Mutating a nanobody against a Moraxella caprae integrase domain

The target is the phage integrase central domain-containing protein from Moraxella caprae.

Target sequence: MDPLENRDAQKQNELIKRANTLNHFIDEWQTIQHAKNLAPDTYRKQNDNTARIRKSLGHLQITDISPATIIEFVNDIQKTRIYKGIEVKGVLKSILQIAVSRRIINHNPASDLTGTYT

Starting nanobody, numbered sequentially along the chain: QVQLQESGGGLVQPGGSLRLSCAASGSISGRSAQGWYRQTPGNQRELVATIFRYGYPLYADSLKGRFTISRENAENTVYLQMNSLKPEDTAIYYCKYFRLDESYELIPYWGQGTQVTVSS

A model of the two together, with the target as the first chain:
């Protein structure tokens, strides 16, 4: 690869990386939820759940999110709030399903988790 | 404040085509999505298509393959190309713009709407 082609490939890869952070899939998921005309309390609850996900995992590449990553994140929440952890895990699974549907990842890493409360 | 200007609606025969445009102006930072919803009398506004910040499109399943959403990157203008139009596509089409604020809340903005009528 010549130097100019390598530079263009690196620039393209950086753009793809920015587009494929978990934060950007959370943004898309929120827009999709808004289209469902849900009750206001449901939106508030979803925003609390996504805020927790963004704070801990939002900067990660979607392809770097493993089952172990999710278990660690959910277990941290469940140290004090078991039902909140269940709720946040469900939202995270739904967000990751967008990436599965677009074939960015082949399998939802939130599926079939062990080591978290259910 | 975001202001939206729709254009391109009108009367068309079944099987025909229309192209809607939606130009956004004002406070343009923070756009997470911009797209189109439609409404028939007595019903809620429903999604037609949206384009996300990095260019990913989302379409309502019933419209797959007939409508195409696109964006003019330099101008904050989004287009909806509507092909193979059917009488059931008759509706007011609204541009919708989503801004994601610093607290990650979606702030929706609506256009005034443009009428699309598909009739022989």
């Amino acid at each position: 690869m010549d130097p100019l082609e390598n530079r263009d490939a690196q620039k393209q890869n950086e753009l793809i990386k920015r587009a494929n952070t978990l934060n950007h899939f959370i943004d898309e998921w929120q827009t999709i939820q808004h289209a469902k005309n849900l009750a206001p309390d449901t939106y508030r609850k979803q925003n609390d759940n996504t805020a927790r996900i963004r704070k801990s995992l939002g900067h990660l590449q979607i392809t770097d999110i493993s089952p172990a990553t999710i278990i660690e994140f959910v277990n941290d929440i469940q140290k004090t709030r078991i039902y909140k952890g269940i709720e946040v895990k469900g939202v995270l699974k739904s967000i990751l399903q967008i990436a599965v549907s677009r074939r960015i990842i082949n399998h939802n890493p939130a599926s079939d988790l062990t080591g978290t409360y259910t | 404040q975001v202001q939206l200007q729709e254009s391109g609606g009108g009367l068309v025969q079944p099987g025909g085509s229309l192209r809607l445009s939606c130009a956004a102006s004002g406070s343009i930072s923070g756009r997470s999505a911009q797209g189109w919803y439609r409404q028939t009398p007595g019903n809620q506004r429903e999604l037609v298509a949206t384009i996300f910040r990095y260019g990913y499109p989302l379409y309502a399943d019933s419209l797959k393959g007939r409508f195409t959403i696109s964006r003019e990157n330099a101008e904050n203008t989004v287009y909806l190309q509507m092909n193979s139009l059917k009488p059931e596509d008759t509706a007011i089409y609204y541009c919708k713009y989503f801004r994601l604020d610093e607290s990650y809340e979606l702030i929706p903005y609506w256009g005034q709407g443009t009428q699309v009528t598909v009739s022989s």

All structures and binding outcomes here come from computer prediction, and none has been measured in the lab.

Round 1 tries L106V in the nanobody's CDR3, which leaves a much weaker predicted binder. L106 rests against the target's Q30, while the valine variant cannot be placed reliably on the target. Valine is shorter and branches closer to the backbone, so it may fit this spot poorly. The starting design remains the template, the best design so far and the base for the next mutation.

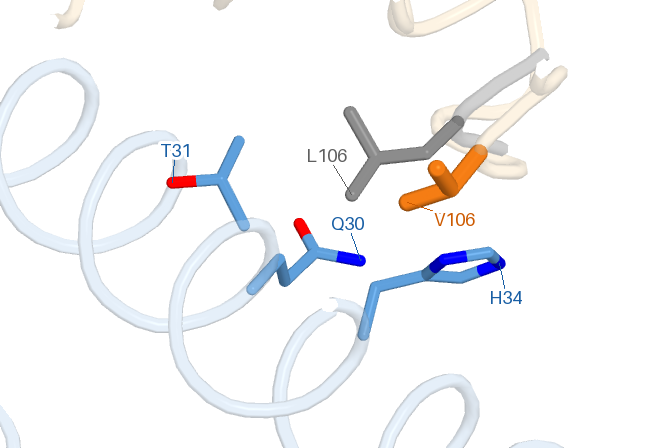
L106V near the target's Q30, T31 and H34, with the old side chain in gray, the new one in orange and target residues in blue. Dashes in these pictures mark polar contacts in a single prediction; only those that persist from model to model count as bonds in the text.

Round 2 pairs L100E with P108N, both in CDR3, and their predicted effect is to weaken binding sharply. In the template, L100 grazes the target's D27, Q30 and R54, and P108 lies against its H34. With both nonpolar residues turned polar, no dependable binding arrangement emerges. Either mutation could be responsible, and neither is kept.

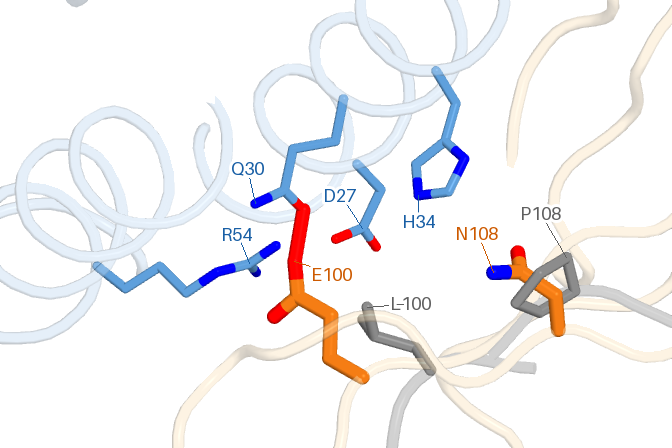
L100E and P108N with the target's D27, Q30, H34 and R54.

Once F52L is made in CDR2 in round 3, the nanobody is expected to grip the target more tightly than the template does. The phenylalanine touches the target's E28 and T31, whereas the leucine touches D27 and E28. The binder's T50 takes up the contact with T31, and its Y37 gains a hydrogen bond to the T31 backbone, although its Y54 loses the target's A19 and H24. The benefit may come from this resettling of the neighbors. F52L joins the template.

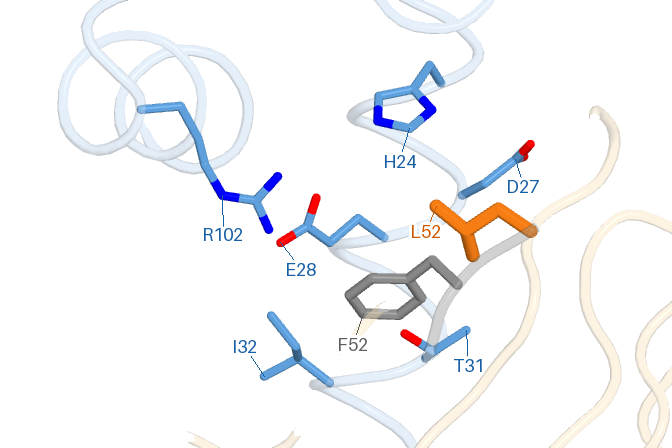
F52L among the target's H24, D27, E28, T31, I32 and R102.

Round 4 combines S32E in CDR1 with L100H in CDR3, which is predicted to impair binding. S32 only brushes the target's D27, and the glutamate finds no lasting partner, perhaps because the two acids repel. H100 trades leucine's contact with the target's R54 for contact with D27 and a hydrogen bond to Q30. The whole nanobody shifts, and Y37 and T50 lose their hold on the target's T31. Both mutations are dropped.

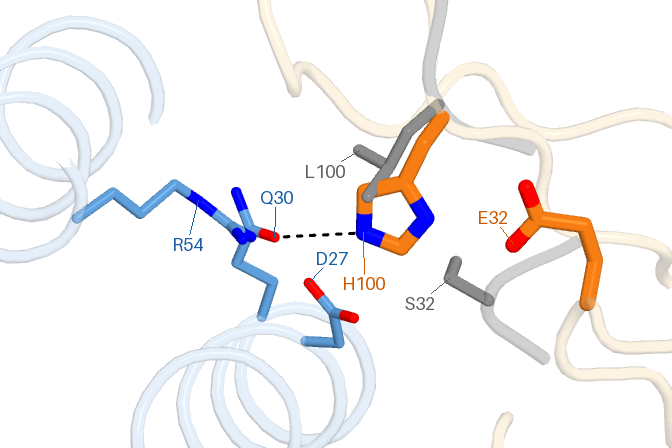
S32E and L100H beside the target's D27, Q30 and R54, with the old binder laid onto the new pose.

Round 5 makes E105Y in CDR3, and predicted binding strength is higher than for the template. E105 touches the target's N47 but puts its negative charge close to D48. Tyrosine removes that repulsion and spreads its ring across N47, D48 and A51, and both effects plausibly help. E105Y is carried forward.

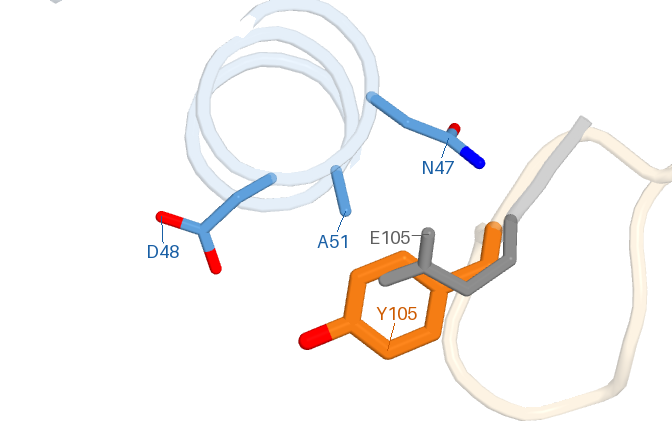
E105Y against the target's N47, D48 and A51.

If the updated template is given L106V, as in round 6, it is predicted to bind far worse. L106 now touches the target's Q30 and makes a backbone hydrogen bond to N47. Valine touches Q30 and H34 but lacks that bond, and the nanobody moves, losing the contacts of Y37 and T50 with the target's T31. Leucine seems to hold this part of the loop in place, and it stays.

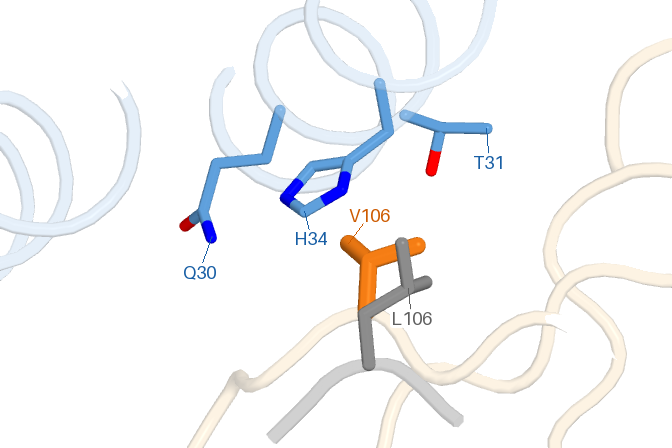
L106V near the target's Q30, T31 and H34, with the old binder laid onto the new pose.

Round 7 tests L100E alone, which leaves a far weaker binder in the prediction. L100 leans on the target's R54, and the glutamate variant has no trustworthy placement. An acid beside an arginine looks attractive, but the target's acidic D27 is also nearby, and leucine's nonpolar contact may be worth more than a possible salt bridge. The template keeps L100.

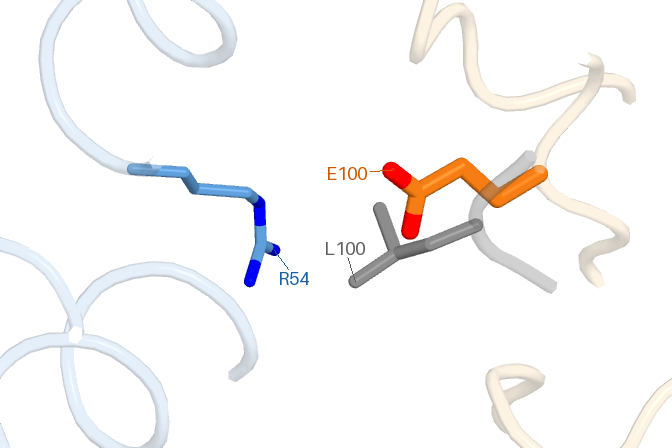
L100E beside the target's R54.

In round 8, the computed effect of P108L is to weaken binding severely. P108 sits against the target's H34, and with leucine there it is unclear how the nanobody would dock. Since leucine is also nonpolar, the likely loss is proline's compact shape or the restraint it puts on the CDR3 backbone. P108 is retained.

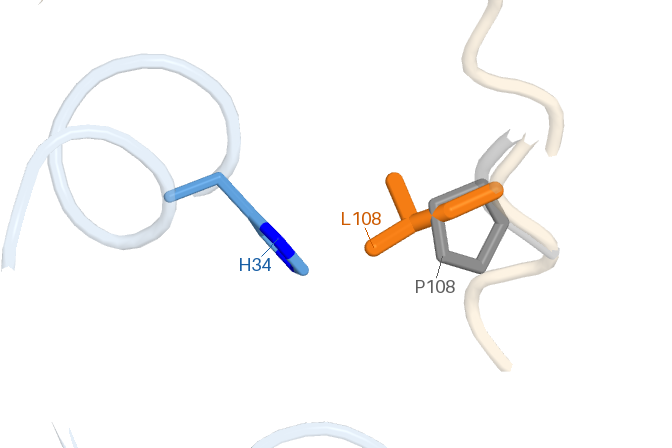
P108L at the target's H34, with the variant laid onto the earlier design's pose.

With Y56V made in CDR2 in round 9, the predicted grip is about as tight as the template's. Y56 reaches the target's Q12, I16, H24 and R102, hydrogen bonding to the arginine. Valine keeps only H24, which the binder's L52 now touches too. The tyrosine's wide reach apparently adds little, but with no gain from the swap, the template is unchanged.

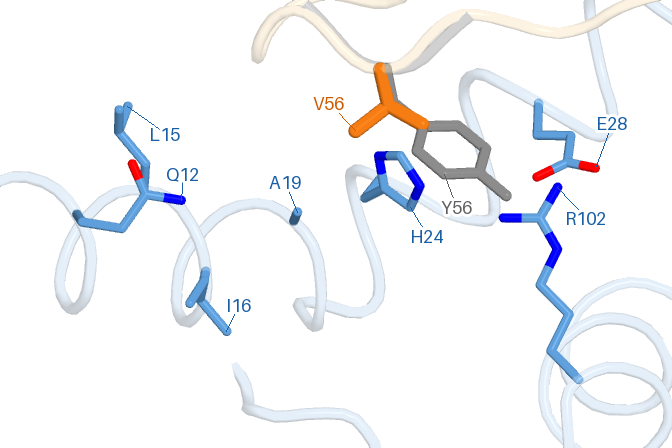
Y56V with the target's Q12, I16, H24 and R102 among the surrounding residues.

Round 10 brings Y104P and L106A together in CDR3, which is expected to impair binding heavily. In the template, Y104 covers the target's A51, R54 and K55, while L106 engages Q30 and N47. The variant's position on the target is too uncertain to read. Shortening L106 fits the valine results, but proline could also distort the loop, so the blame cannot be assigned. Neither is adopted.

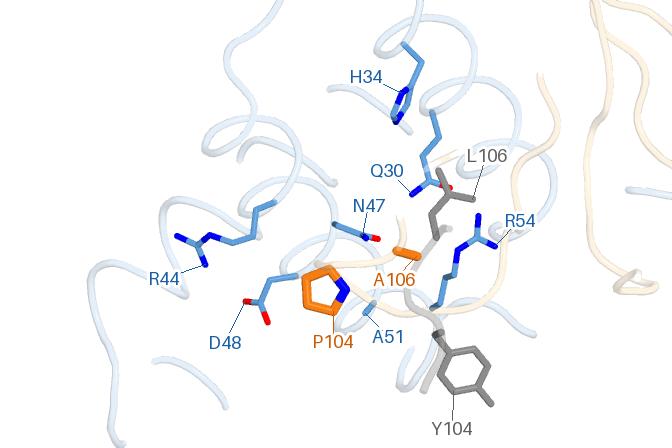
Y104P and L106A near the target's Q30, N47, A51 and R54, with the variant laid onto the earlier design's pose.

For Y104Q with Y105H in round 11, predicted binding strength is roughly level with the template. Glutamine touches the same target residues as Y104, namely A51, R54 and K55. Histidine keeps the contacts of Y105 with the target's N47 and A51 but loses D48. Neither position seems to need tyrosine specifically, though the template holds on to both.

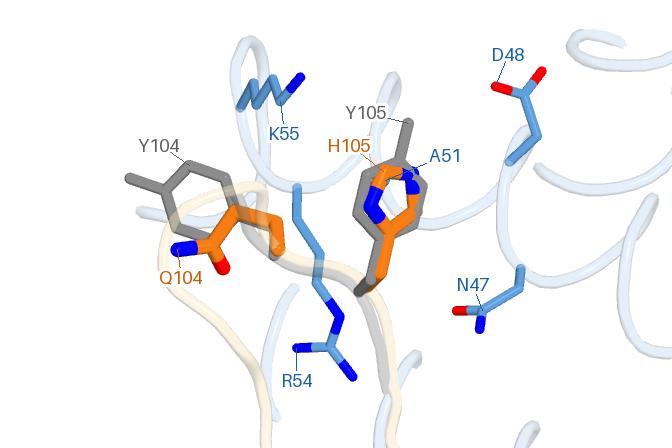
Y104Q and Y105H along the target's N47, D48, A51, R54 and K55.

Given L52P in round 12, the nanobody is predicted to bind worse. Proline preserves leucine's contacts with the target's D27 and E28 and adds T31. Next door, however, the binder's R53 loses a salt bridge to D27, which hydrogen bonds to the binder's S32 instead. Y37 also moves its hydrogen bond from the backbone of the target's T31 to that of H34. Proline may constrain CDR2 unhelpfully, and L52 stays.

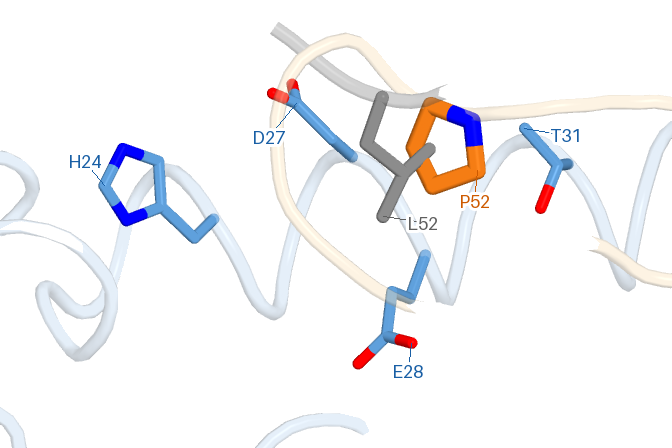
L52P near the target's H24, D27, E28 and T31.

Round 13 introduces S32V in CDR1 and F98L in CDR3, leaving a stronger predicted binder. Valine settles against the target's D27, which serine hardly reaches, and L98 touches the target's T31 and H34 as phenylalanine does. In the framework, R45 gains a backbone hydrogen bond to the target's N37, and L47 meets A35. Y37 and T50 give up T31, and L52 moves from D27 to T31, so those earlier contacts are evidently not essential. The pair may simply fit the target helix more closely, but neither mutation can be credited alone. Both enter the template.

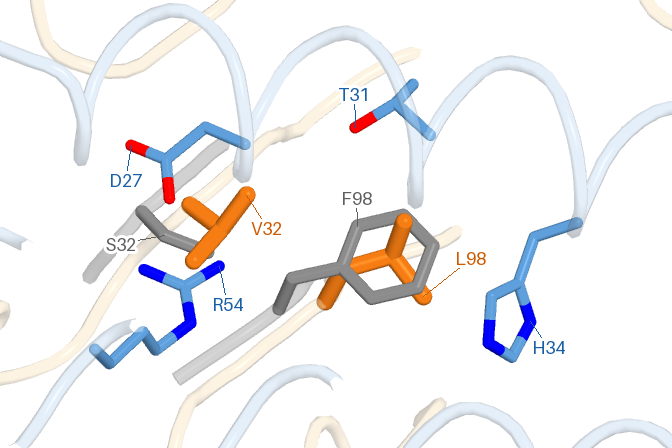
S32V and F98L with the target's D27, T31, H34 and R54.

What R53N does to predicted binding in round 14 is leave it about as it is. This CDR2 arginine forms a salt bridge with the target's D27 but also sits near the positive charge of the target's R54. Asparagine makes no stable contact, and the binder's Y54 loses the target's R18. Removing an attraction and a repulsion together may roughly cancel out. R53 remains.

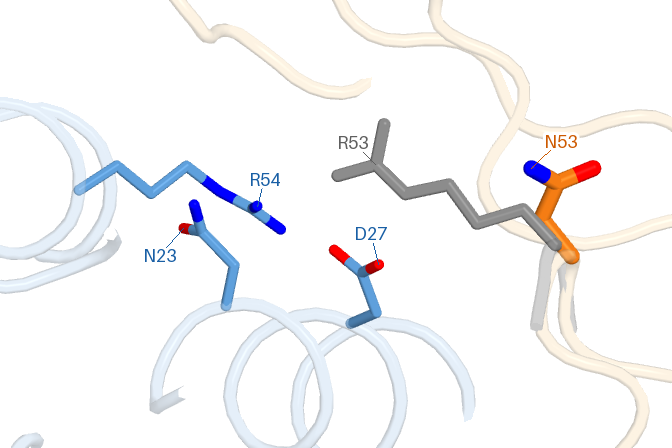
R53N near the target's N23, D27 and R54.

When Y56V is made on the current template in round 15, the modelled grip is about as tight as before. Here Y56 touches the target's H24, E28 and R102, with a hydrogen bond to R102, and valine again retains only H24. This supports the idea that the bond is dispensable. The template stays as it is.

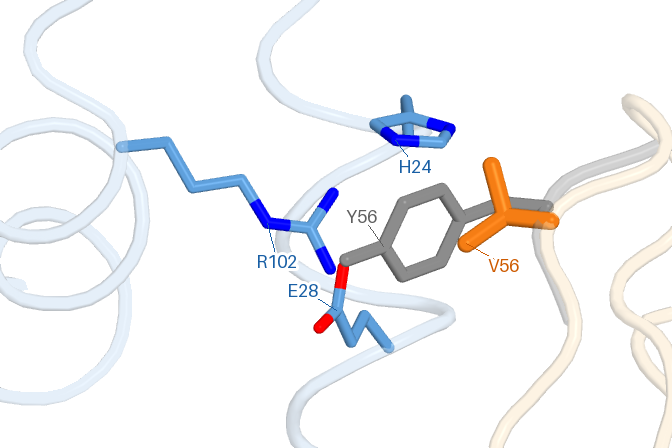
Y56V beside the target's H24, E28 and R102.

Round 16 tries L52Y, which makes little difference to predicted binding. Tyrosine touches the target's E28 and T31 just as leucine does, while the binder's Y56 loses E28 and its L58 loses both. An aromatic ring is tolerated in this template, so the earlier gain from F52L is not a simple rule that smaller is better. Leucine is kept.

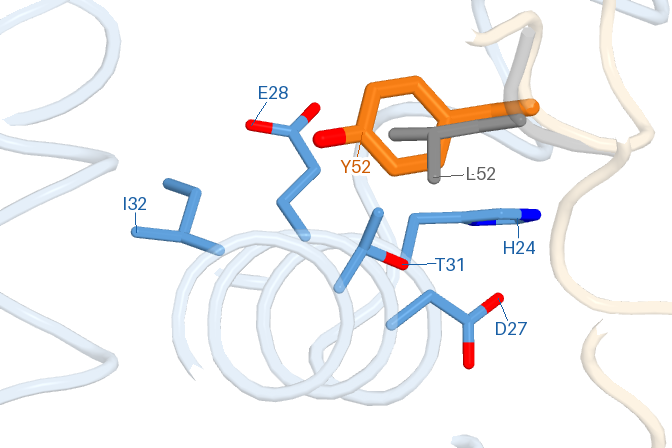
L52Y among the target's H24, D27, E28, T31 and I32.

In round 17, Y56V plus Y104D gives a computed binding strength about level with the template. V56 again touches only the target's H24. D104 keeps the tyrosine's contacts with the target's A51 and R54 but loses K55. An acid is tolerated beside these basic residues, yet it forms no salt bridge and brings no evident gain. The pair is set aside.

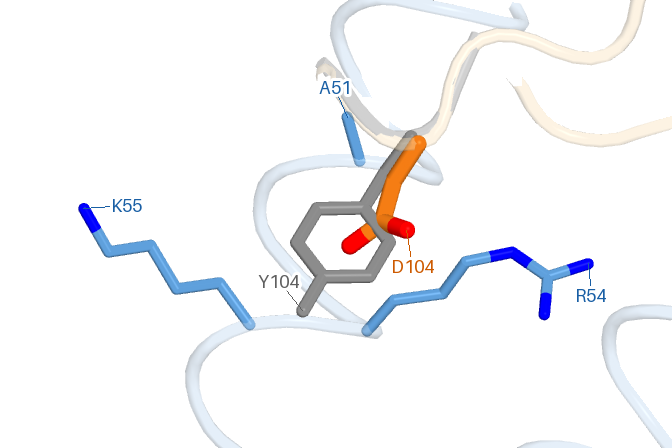
Y104D, one of the two mutations, beside the target's A51, R54 and K55.

If the nanobody receives Y56E and L100Y, as in round 18, it is predicted to bind worse. E56 replaces tyrosine's contacts with the target's H24, E28 and R102 with a hydrogen bond to H24, while Y100 touches the target's R54 as leucine does. The binder's K96 gains a hydrogen bond to the target's H34, but its L58 loses E28 and T31. An acid near E28 or extra bulk at position 100 could be the cause, and the contacts do not settle which. Neither mutation is kept.

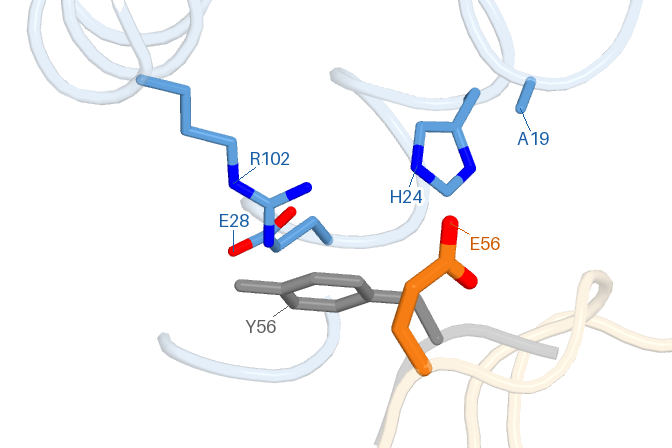
Y56E, one of the two mutations, near the target's A19, H24, E28 and R102.

The best design overall is the template from round 13, carrying S32V, F52L, F98L and E105Y. It has a confidently modelled interface and is predicted to bind far better than the starting nanobody.

Final sequence: QVQLQESGGGLVQPGGSLRLSCAASGSISGRVAQGWYRQTPGNQRELVATILRYGYPLYADSLKGRFTISRENAENTVYLQMNSLKPEDTAIYYCKYLRLDESYYLIPYWGQGTQVTVSS

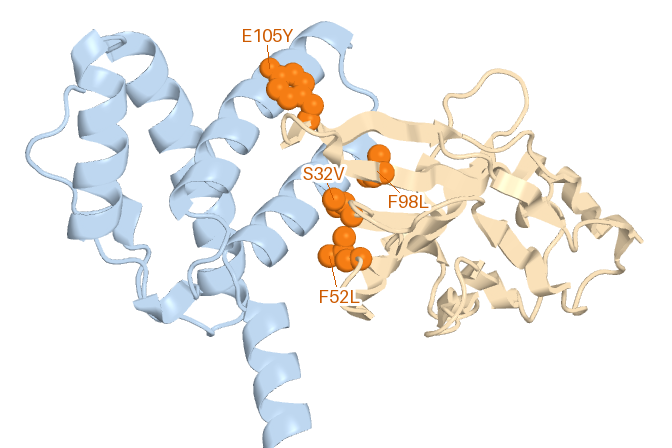
The final complex, with the target in pale blue, the binder in pale orange and the side chains that differ from the start as orange spheres.

The predictions favor a binder that covers the target's helical stretch from D27 to A35 with mostly nonpolar side chains. The most sensitive positions tested are in CDR3: leucine at 106 against the target's Q30, proline at 108 against H34, and leucine at 100 against R54. V32 and L98 work as a pair over the target's D27, T31 and H34, and leucine or tyrosine at 52 suits E28 and T31. The framework residues Y37, Q44, R45 and L47, never mutated here, extend the modelled interface across the target's H34, A35 and N37.

At binder position 105, the predictions prefer an uncharged ring facing the target's N47, D48 and A51. Positions 53, 56 and 104 have more freedom, accepting asparagine, valine, and glutamine or aspartate respectively. The changes to avoid are shortening L106, replacing P108, putting proline at 52, and placing glutamate at 100 or 105, where the target has acids of its own close by.